Researcher: The target is a bacterial protein with a polymerase beta nucleotidyltransferase domain. Its site is mostly helical, with some strand residues, and the binder is a nanobody.

Target sequence: MKAHLKAELRKLRVSIVYLFGSRAIGRTSRLSDVDIGIVLKKSPYEEDTRALYHSLYEIFTGIYPASKLDIVLLQTAPLSLQYSAIKDGKIIYEEDSKSTADYENRVINQYLDFRPVLDLFDRVTMKRYAKA

Starting nanobody: QVQLVESGGGLVQAGGSLRLSCAASGITFSKYIAAWYRQDPGKQRALVARIRAEGSTNYDDSVKGRFTISRDNAKNTVHLQMNSLKPEDTAVYYCNAFFFDLVANYWGQGTQVTVSS

This is the structural model for those sequences.
């Protein structure tokens, strides 16, 4: 990633950027081919999310076509989406190594805590096929 | 059956070096997030270093620049090169492997590292 783009992301207090496609989230038909997952240094609930999304779209539409681009604040997303982004996504920006490990370990540990419930639902349910 | 076997621990003087190894059997280690954790007496296990399947690495701040995690896929092993060792690095070091697809989480038995002043 270009140094100019990294400086803009740091100014927005972005900690991690994941690049992942619709395949990374358990494939059903989606309009976007490119999903950008954002992890902030601070709580996303302390930010004006409209201004933040506007700035993020300005940055990434310089790289990807707007019609194919979807940006998600991962910290506000369901755990399954966060897990899928970490599992299948590519990190295209990280501010520092420790913060990335801390976020990813938190998601992994939360997912491990829910594993017995998820295993039961996988055996008796079609949730992955019902997602749109 | 999955096993992670650590080796390379021991007693070393401050300023010295050790190289820890973790040999995996029953899994293809290259597909896993591999990590080294350490446990100080009376404390919980703490992340020291980890390496993702694609090769990117993460380090605790206290070891950054001194320790290096690496992978040898041909030997199905992961290593921790520990340089400039300090007495506060004294701990039991554990190898860990995590695989997203199966939500599989494995631990080794641990190897003691003791750094004398």
């Amino acid at each position: 990633m270009k140094a100019h783009l990294k400086a803009e992301l740091r100014k927005l207090r972005v900690s991690i950027v994941y690049l992942f496609g619709s395949r990374a989230i358990g494939r059903t038909s989606r309009l976007s081919d490119v999903d950008i997952g954002i992890v902030l240094k601070k709580s996303p609930y302390e930010e004006d999310t409209r201004a933040l999304y506007h700035s993020l779209y300005e940055i990434f539409t310089g790289i990807y076509p707007a019609s194919k681009l979807d940006i998600v604040l991962l910290q506000t997303a369901p755990l399954s989406l966060q897990y899928s982004a970490i599992k299948d996504g590519k990190i295209i920006y990280e501010e520092d190594s420790k913060s990335t490990a801390d976020y990813e370990n938190r998601v992994i540990n939360q997912y491990l805590d829910f594993r017995p419930v998820l295993d039961l639902f996988d055996r008796v349910t079609m949730k992955r096929y019902a997602k749109a | 059956q999955v096993q992670l076997v650590e080796s390379g621990g021991g007693l070393v003087q401050a300023g010295g070096s050790l190289r820890l190894s973790c040999a995996a059997s029953g899994i293809t280690f290259s597909k896993y997030i591999a990590a080294w954790y350490r446990q100080d007496p009376g404390k919980q296990r703490a992340l020291v270093a980890r390496i993702r399947a694609e090769g990117s690495t993460n380090y605790d701040d206290s070891v950054k620049g001194r320790f290096t995690i690496s992978r040898d896929n041909a030997k199905n092993t992961v290593h921790l090169q520990m340089n400039s060792l300090k007495p506060e690095d004294t701990a039991v070091y554990y190898c860990n492997a995590f695989f997203f697809d199966l939500v599989a989480n494995y631990w080794g038995q641990g190897t003691q590292v003791t750094v004398s002043s």

How do they meet?

Modeller: All structures and binding effects here are predictions, not experimental results. Numbering runs sequentially along each chain, without an antibody scheme. In the binder's CDR2, Arg50 and Arg52 form salt bridges with target Glu104. In CDR3, Phe98, Phe100 and Val103 cover a largely hydrophobic target surface including Tyr83, Ile108 and Leu112, while binder Asp101 pairs with target Lys87.

Researcher: What comes of mutating the binder's tyrosine 32 to lysine and glutamate 54 to aspartate?

Modeller: This design scores far above the start and becomes the reference. Binder position 54, previously without a stable contact, now rests against target Lys90 and hydrogen-bonds to the Ile91 backbone. Position 32, in CDR1, stays unengaged, though neighbouring Lys31 gains a salt bridge to target Asp88. Some CDR3 contacts lapse. Either mutation could account for the gain.

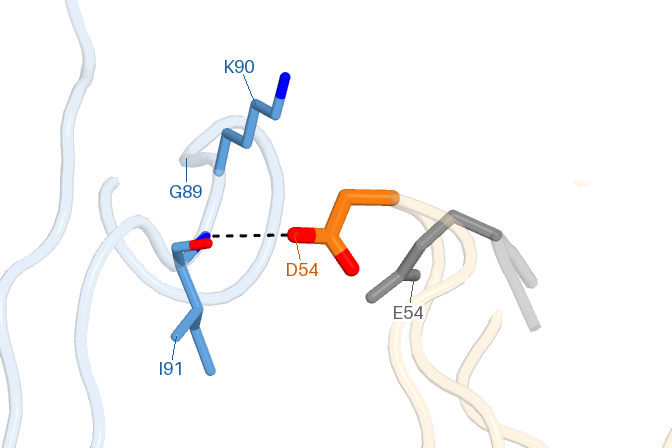
Glutamate 54 to aspartate, with the old side chain gray, the new one orange, and target Gly89, Lys90 and Ile91 blue. In every panel, a dashed line is a polar contact in that particular model; the text counts only contacts that most of the models share.

Researcher: And serine 56 to threonine, phenylalanine 99 to aspartate and alanine 104 to glutamate?

Modeller: Together they are predicted to improve binding, giving a new reference. All sit at the rim: Thr56 grazes target Ile91 and Glu94, Asp99 target Tyr83, and binder Glu104 target Leu112. Binder Phe100 and Val103 regain packing with target Ile108 and Leu112, while binder Lys31 loses its contacts. The benefit may therefore be indirect.

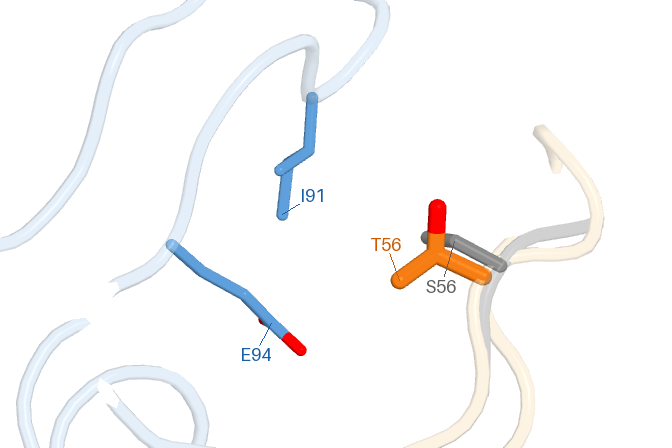
Serine 56 to threonine, beside target Ile91 and Glu94.

Researcher: What about isoleucine 33 to threonine, arginine 50 to methionine and arginine 52 to tyrosine?

Modeller: The design scores far below the reference and cannot be placed reliably on the target. Ile33, in CDR1, makes only light contact in the reference, but both arginines pair with target Glu104. Losing their positive charge is a plausible cause.

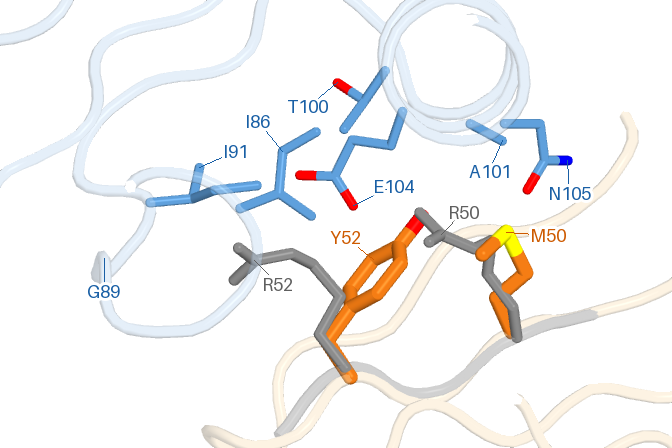
Arginine 52 to tyrosine and arginine 50 to methionine, overlaid on the reference pose near target Ile86, Ala101 and Glu104.

Researcher: How do threonine 56 to serine, phenylalanine 98 to threonine and aspartate 101 to leucine fare?

Modeller: They are predicted to impair binding severely, leaving the binding geometry uncertain. Ser56 merely restores a rim residue. More probably, small, polar threonine cannot replace a ring lying against target Tyr83, Ile108 and Leu112, and leucine cannot balance the charge of target Lys87.

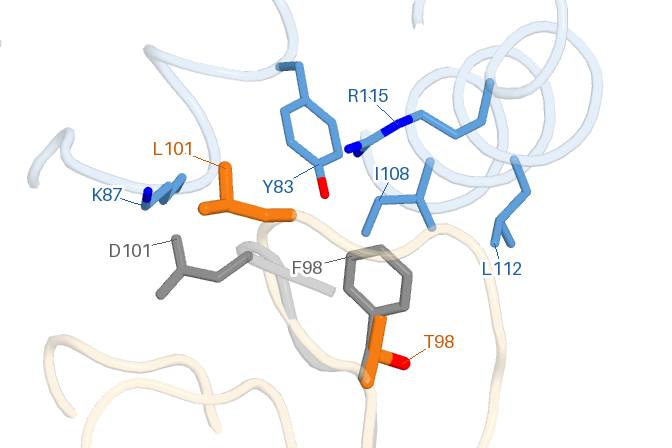
Phenylalanine 98 to threonine and aspartate 101 to leucine, overlaid on the reference pose near target Tyr83, Lys87, Ile108 and Leu112.

Researcher: What happens with arginine 52 to lysine and the binder's glutamate 104 to leucine?

Modeller: That scores below the reference. Lys52 keeps the salt bridge to target Glu104 but loses arginine's hydrogen bond to the target Ile86 backbone and its packing against Ile91. Binder Asp54 also disengages. Leu104 only skims target Leu112, as glutamate does, which suggests that arginine's reach and broad guanidinium group matter beyond charge.

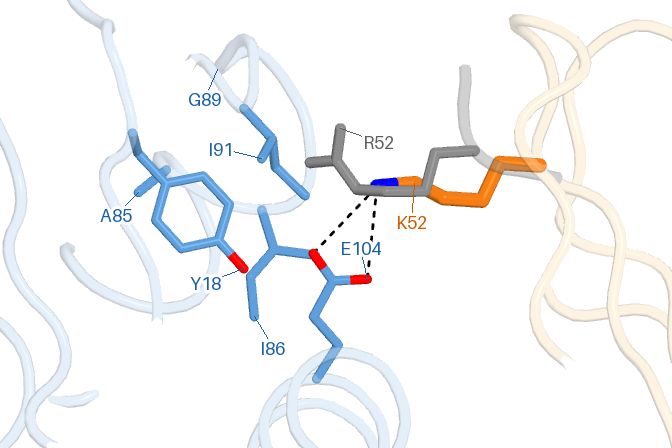
Arginine 52 to lysine, among target Ile86, Ile91 and Glu104.

Researcher: And phenylalanine 98 to methionine with phenylalanine 100 to methionine?

Modeller: The pair is predicted to impair binding. The methionines reach the same target residues as the rings, but flexible chains may fit that surface less snugly. In the binder's CDR2, Asp54 loses its contacts and Asn58 its hydrogen bond to target Glu94.

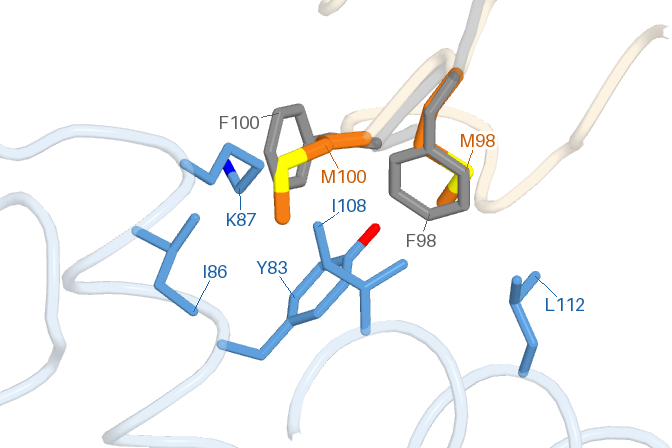
Phenylalanines 98 and 100 to methionine, with target Tyr83, Ile86, Ile108 and Leu112.

Researcher: What do threonine 56 to isoleucine and tyrosine 59 to valine do?

Modeller: The design scores about level with the reference, which stays in place. Both CDR2 positions touch the target only lightly before and after, 56 near target Ile91 and Glu94, and 59 near target Ser97. That may explain their tolerance.

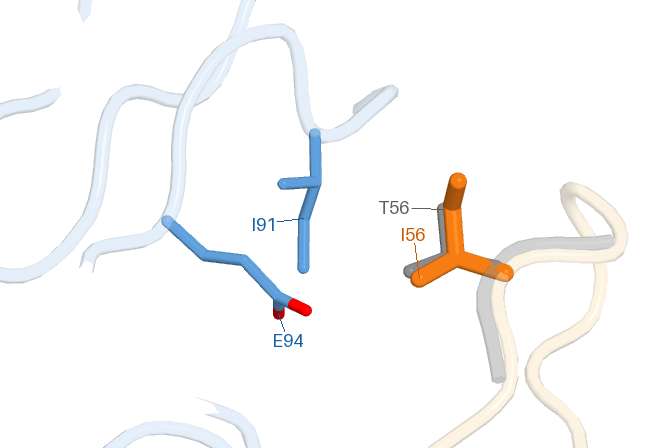
Threonine 56 to isoleucine, next to target Ile91 and Glu94.

Researcher: How about aspartate 54 to glutamate, aspartate 101 to leucine and valine 103 to threonine?

Modeller: This combination scores below the reference. Glu54 keeps aspartate's contacts, so the shorter chain is not required for them. Thr103 still lies against target Tyr111, Leu112 and Arg115, though it is more polar. Leu101 gives up the salt bridge to target Lys87, the clearest chemical loss, although its effect is not isolated.

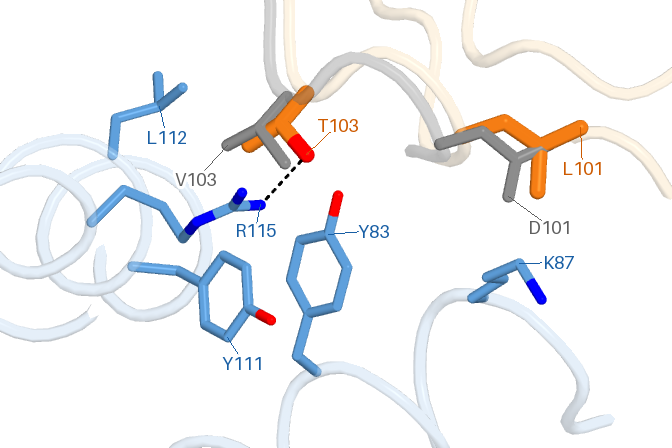
Valine 103 to threonine and aspartate 101 to leucine, near target Lys87, Tyr111, Leu112 and Arg115.

Researcher: And phenylalanine 100 to tryptophan with aspartate 101 to valine?

Modeller: These are predicted to impair binding greatly. Trp100 retains phenylalanine's packing partners and backbone hydrogen bond to target Tyr83, but Val101 no longer holds target Lys87. Binder Asp54 also loses its grip, so the bulkier ring, the missing charge or both may shift the nanobody.

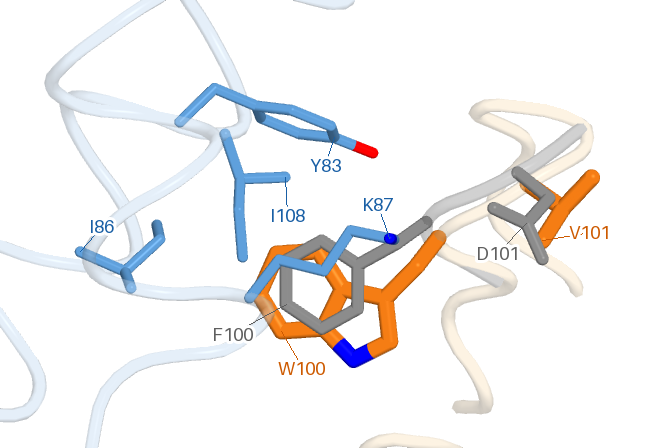
Phenylalanine 100 to tryptophan and aspartate 101 to valine, beside target Tyr83, Ile86, Lys87 and Ile108.

Researcher: What of tyrosine 59 to arginine, phenylalanine 100 to leucine and aspartate 101 to serine?

Modeller: The result scores far below the reference. Arg59 gains a backbone hydrogen bond to target Ser97, and Leu100 keeps the ring's partners. That apparently cannot offset the losses: Ser101 only brushes target Lys87, and binder Asp54 comes away from target Lys90 and Ile91.

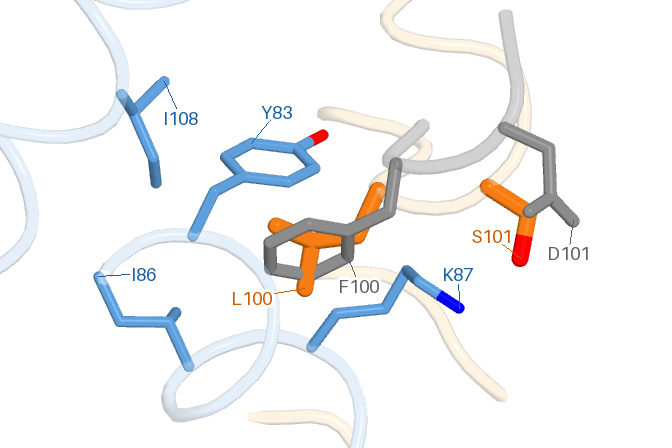
Phenylalanine 100 to leucine and aspartate 101 to serine, with target Tyr83, Ile86, Lys87 and Ile108.

Researcher: What follows from aspartate 54 to serine, asparagine 58 to serine and phenylalanine 98 to leucine?

Modeller: Binding is predicted to be heavily impaired, and no dependable complex emerges. In the reference, Asn58 hydrogen-bonds to target Glu94 and sits against target Ser97 and Thr100. Serine may be too short there and at 54, while leucine lacks Phe98's flat face.

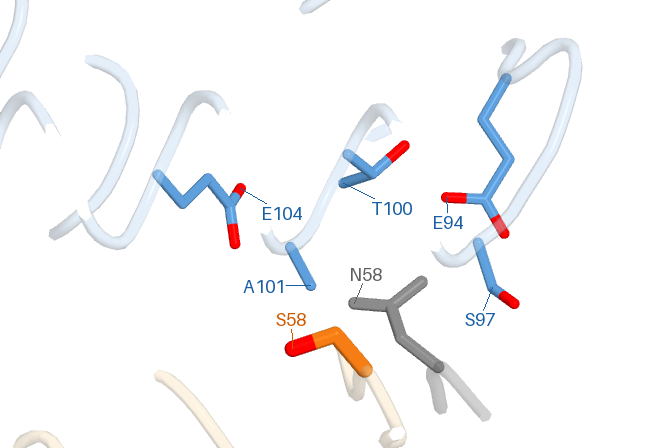
Asparagine 58 to serine, near target Glu94, Ser97 and Thr100.

Researcher: And asparagine 58 to glycine with phenylalanine 98 to serine?

Modeller: This scores far below the reference, with its placement unresolved. Glycine removes the amide that bonds to target Glu94, and serine removes the hydrophobic ring, probably weakening the hold of both loops.

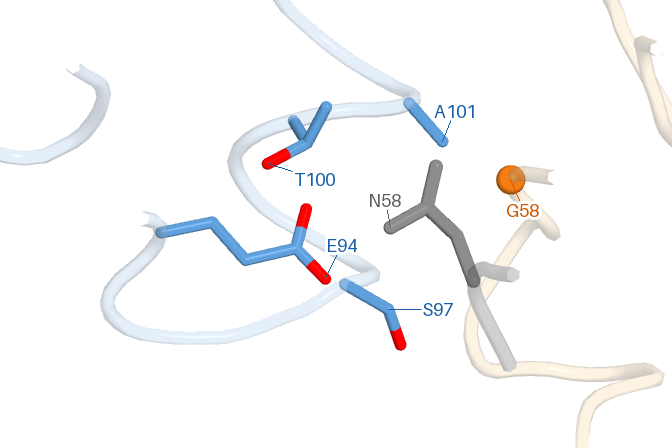
Asparagine 58 to glycine, beside target Glu94, Ser97 and Thr100.

Researcher: How do threonine 57 to proline and phenylalanine 98 to valine compare?

Modeller: They score far below the reference and give no trustworthy arrangement. Thr57 only grazes target Glu94 and Ser97, but proline could distort the CDR2 backbone. Valine, though hydrophobic, may be too short to span Phe98's patch.

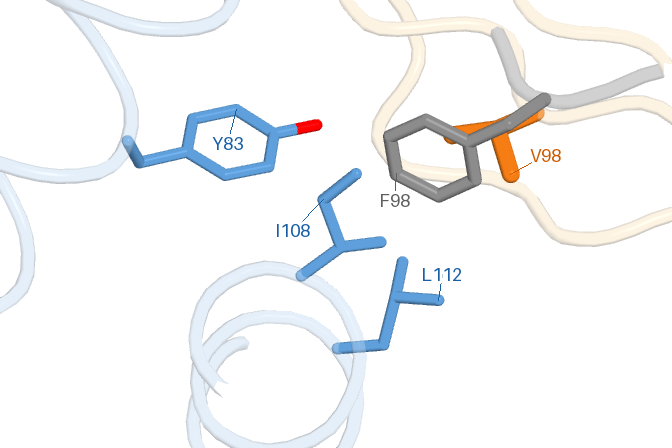
Phenylalanine 98 to valine, facing target Tyr83, Ile108 and Leu112.

Researcher: What about arginine 50 to histidine and phenylalanine 98 to glutamate?

Modeller: These mutations are predicted to impair binding sharply, and the new contacts are too uncertain to read. Histidine, shorter and mostly neutral, is unlikely to keep the salt bridge to target Glu104. Glutamate would bring charge against hydrophobic target Ile108 and Leu112.

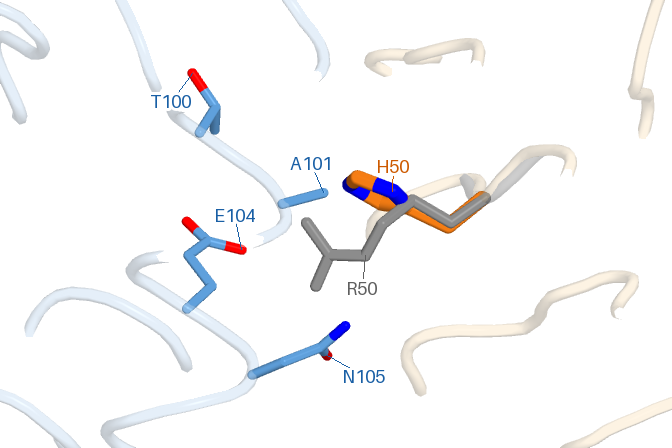
Arginine 50 to histidine, overlaid on the reference pose near target Ala101 and Glu104.

Researcher: And phenylalanine 98 to isoleucine, aspartate 99 to threonine and phenylalanine 100 to methionine?

Modeller: The design scores far below the reference, without a credible binding mode. Asp99 has only slight contact with target Tyr83, so losing both rings from the hydrophobic surface seems the likelier cause. The drop exceeds that of the double methionine design, perhaps because branched isoleucine fits less well.

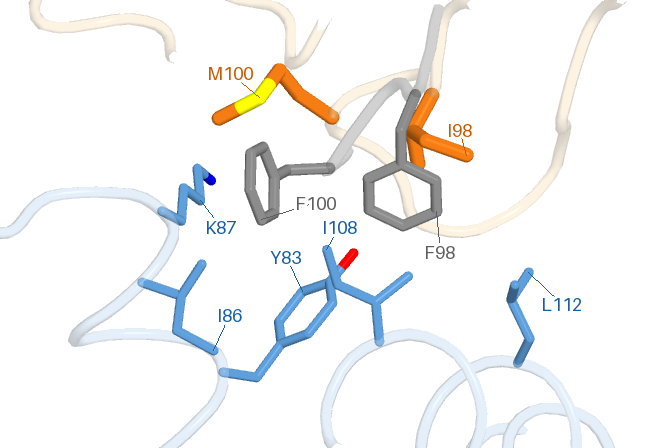
Phenylalanine 100 to methionine and phenylalanine 98 to isoleucine, among target Tyr83, Ile86, Ile108 and Leu112.

Researcher: Which design is best overall?

Modeller: The one carrying tyrosine 32 to lysine, glutamate 54 to aspartate, serine 56 to threonine, phenylalanine 99 to aspartate and alanine 104 to glutamate. It scores far above the start, with a confidently predicted interface.

Final nanobody: QVQLVESGGGLVQAGGSLRLSCAASGITFSKKIAAWYRQDPGKQRALVARIRADGTTNYDDSVKGRFTISRDNAKNTVHLQMNSLKPEDTAVYYCNAFDFDLVENYWGQGTQVTVSS

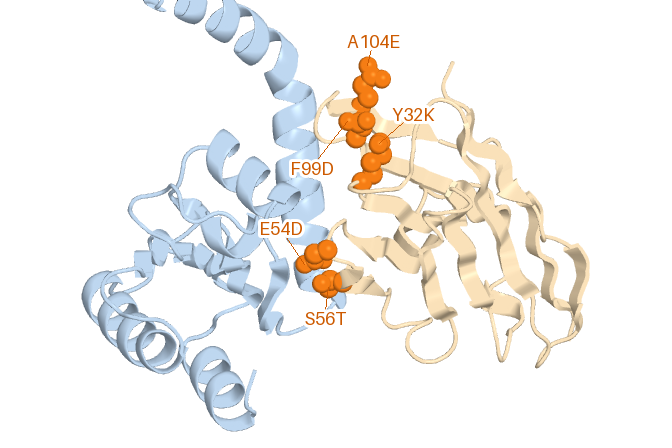
The whole final complex, with the target pale blue, the binder pale orange and side chains that differ from the start as orange spheres.

Researcher: So what does this target want from a binder?

Modeller: The mutations come in groups, so individual roles are inferred. In CDR3, the predictions favor phenylalanines at 98 and 100 against the patch around target Tyr83 and Ile108, aspartate at 101 opposite target Lys87, and valine at 103 beside target Tyr111 and Leu112. In CDR2, they favor arginines at 50 and 52 around target Glu104, an acidic residue at 54 by target Lys90 and Ile91, and asparagine at 58 for target Glu94.

Binder rim positions 56 and 59 appear to allow variation. The predictions argue against replacing either phenylalanine, even with another hydrophobic residue, neutralizing Asp101, or shortening the CDR2 arginines and Asn58.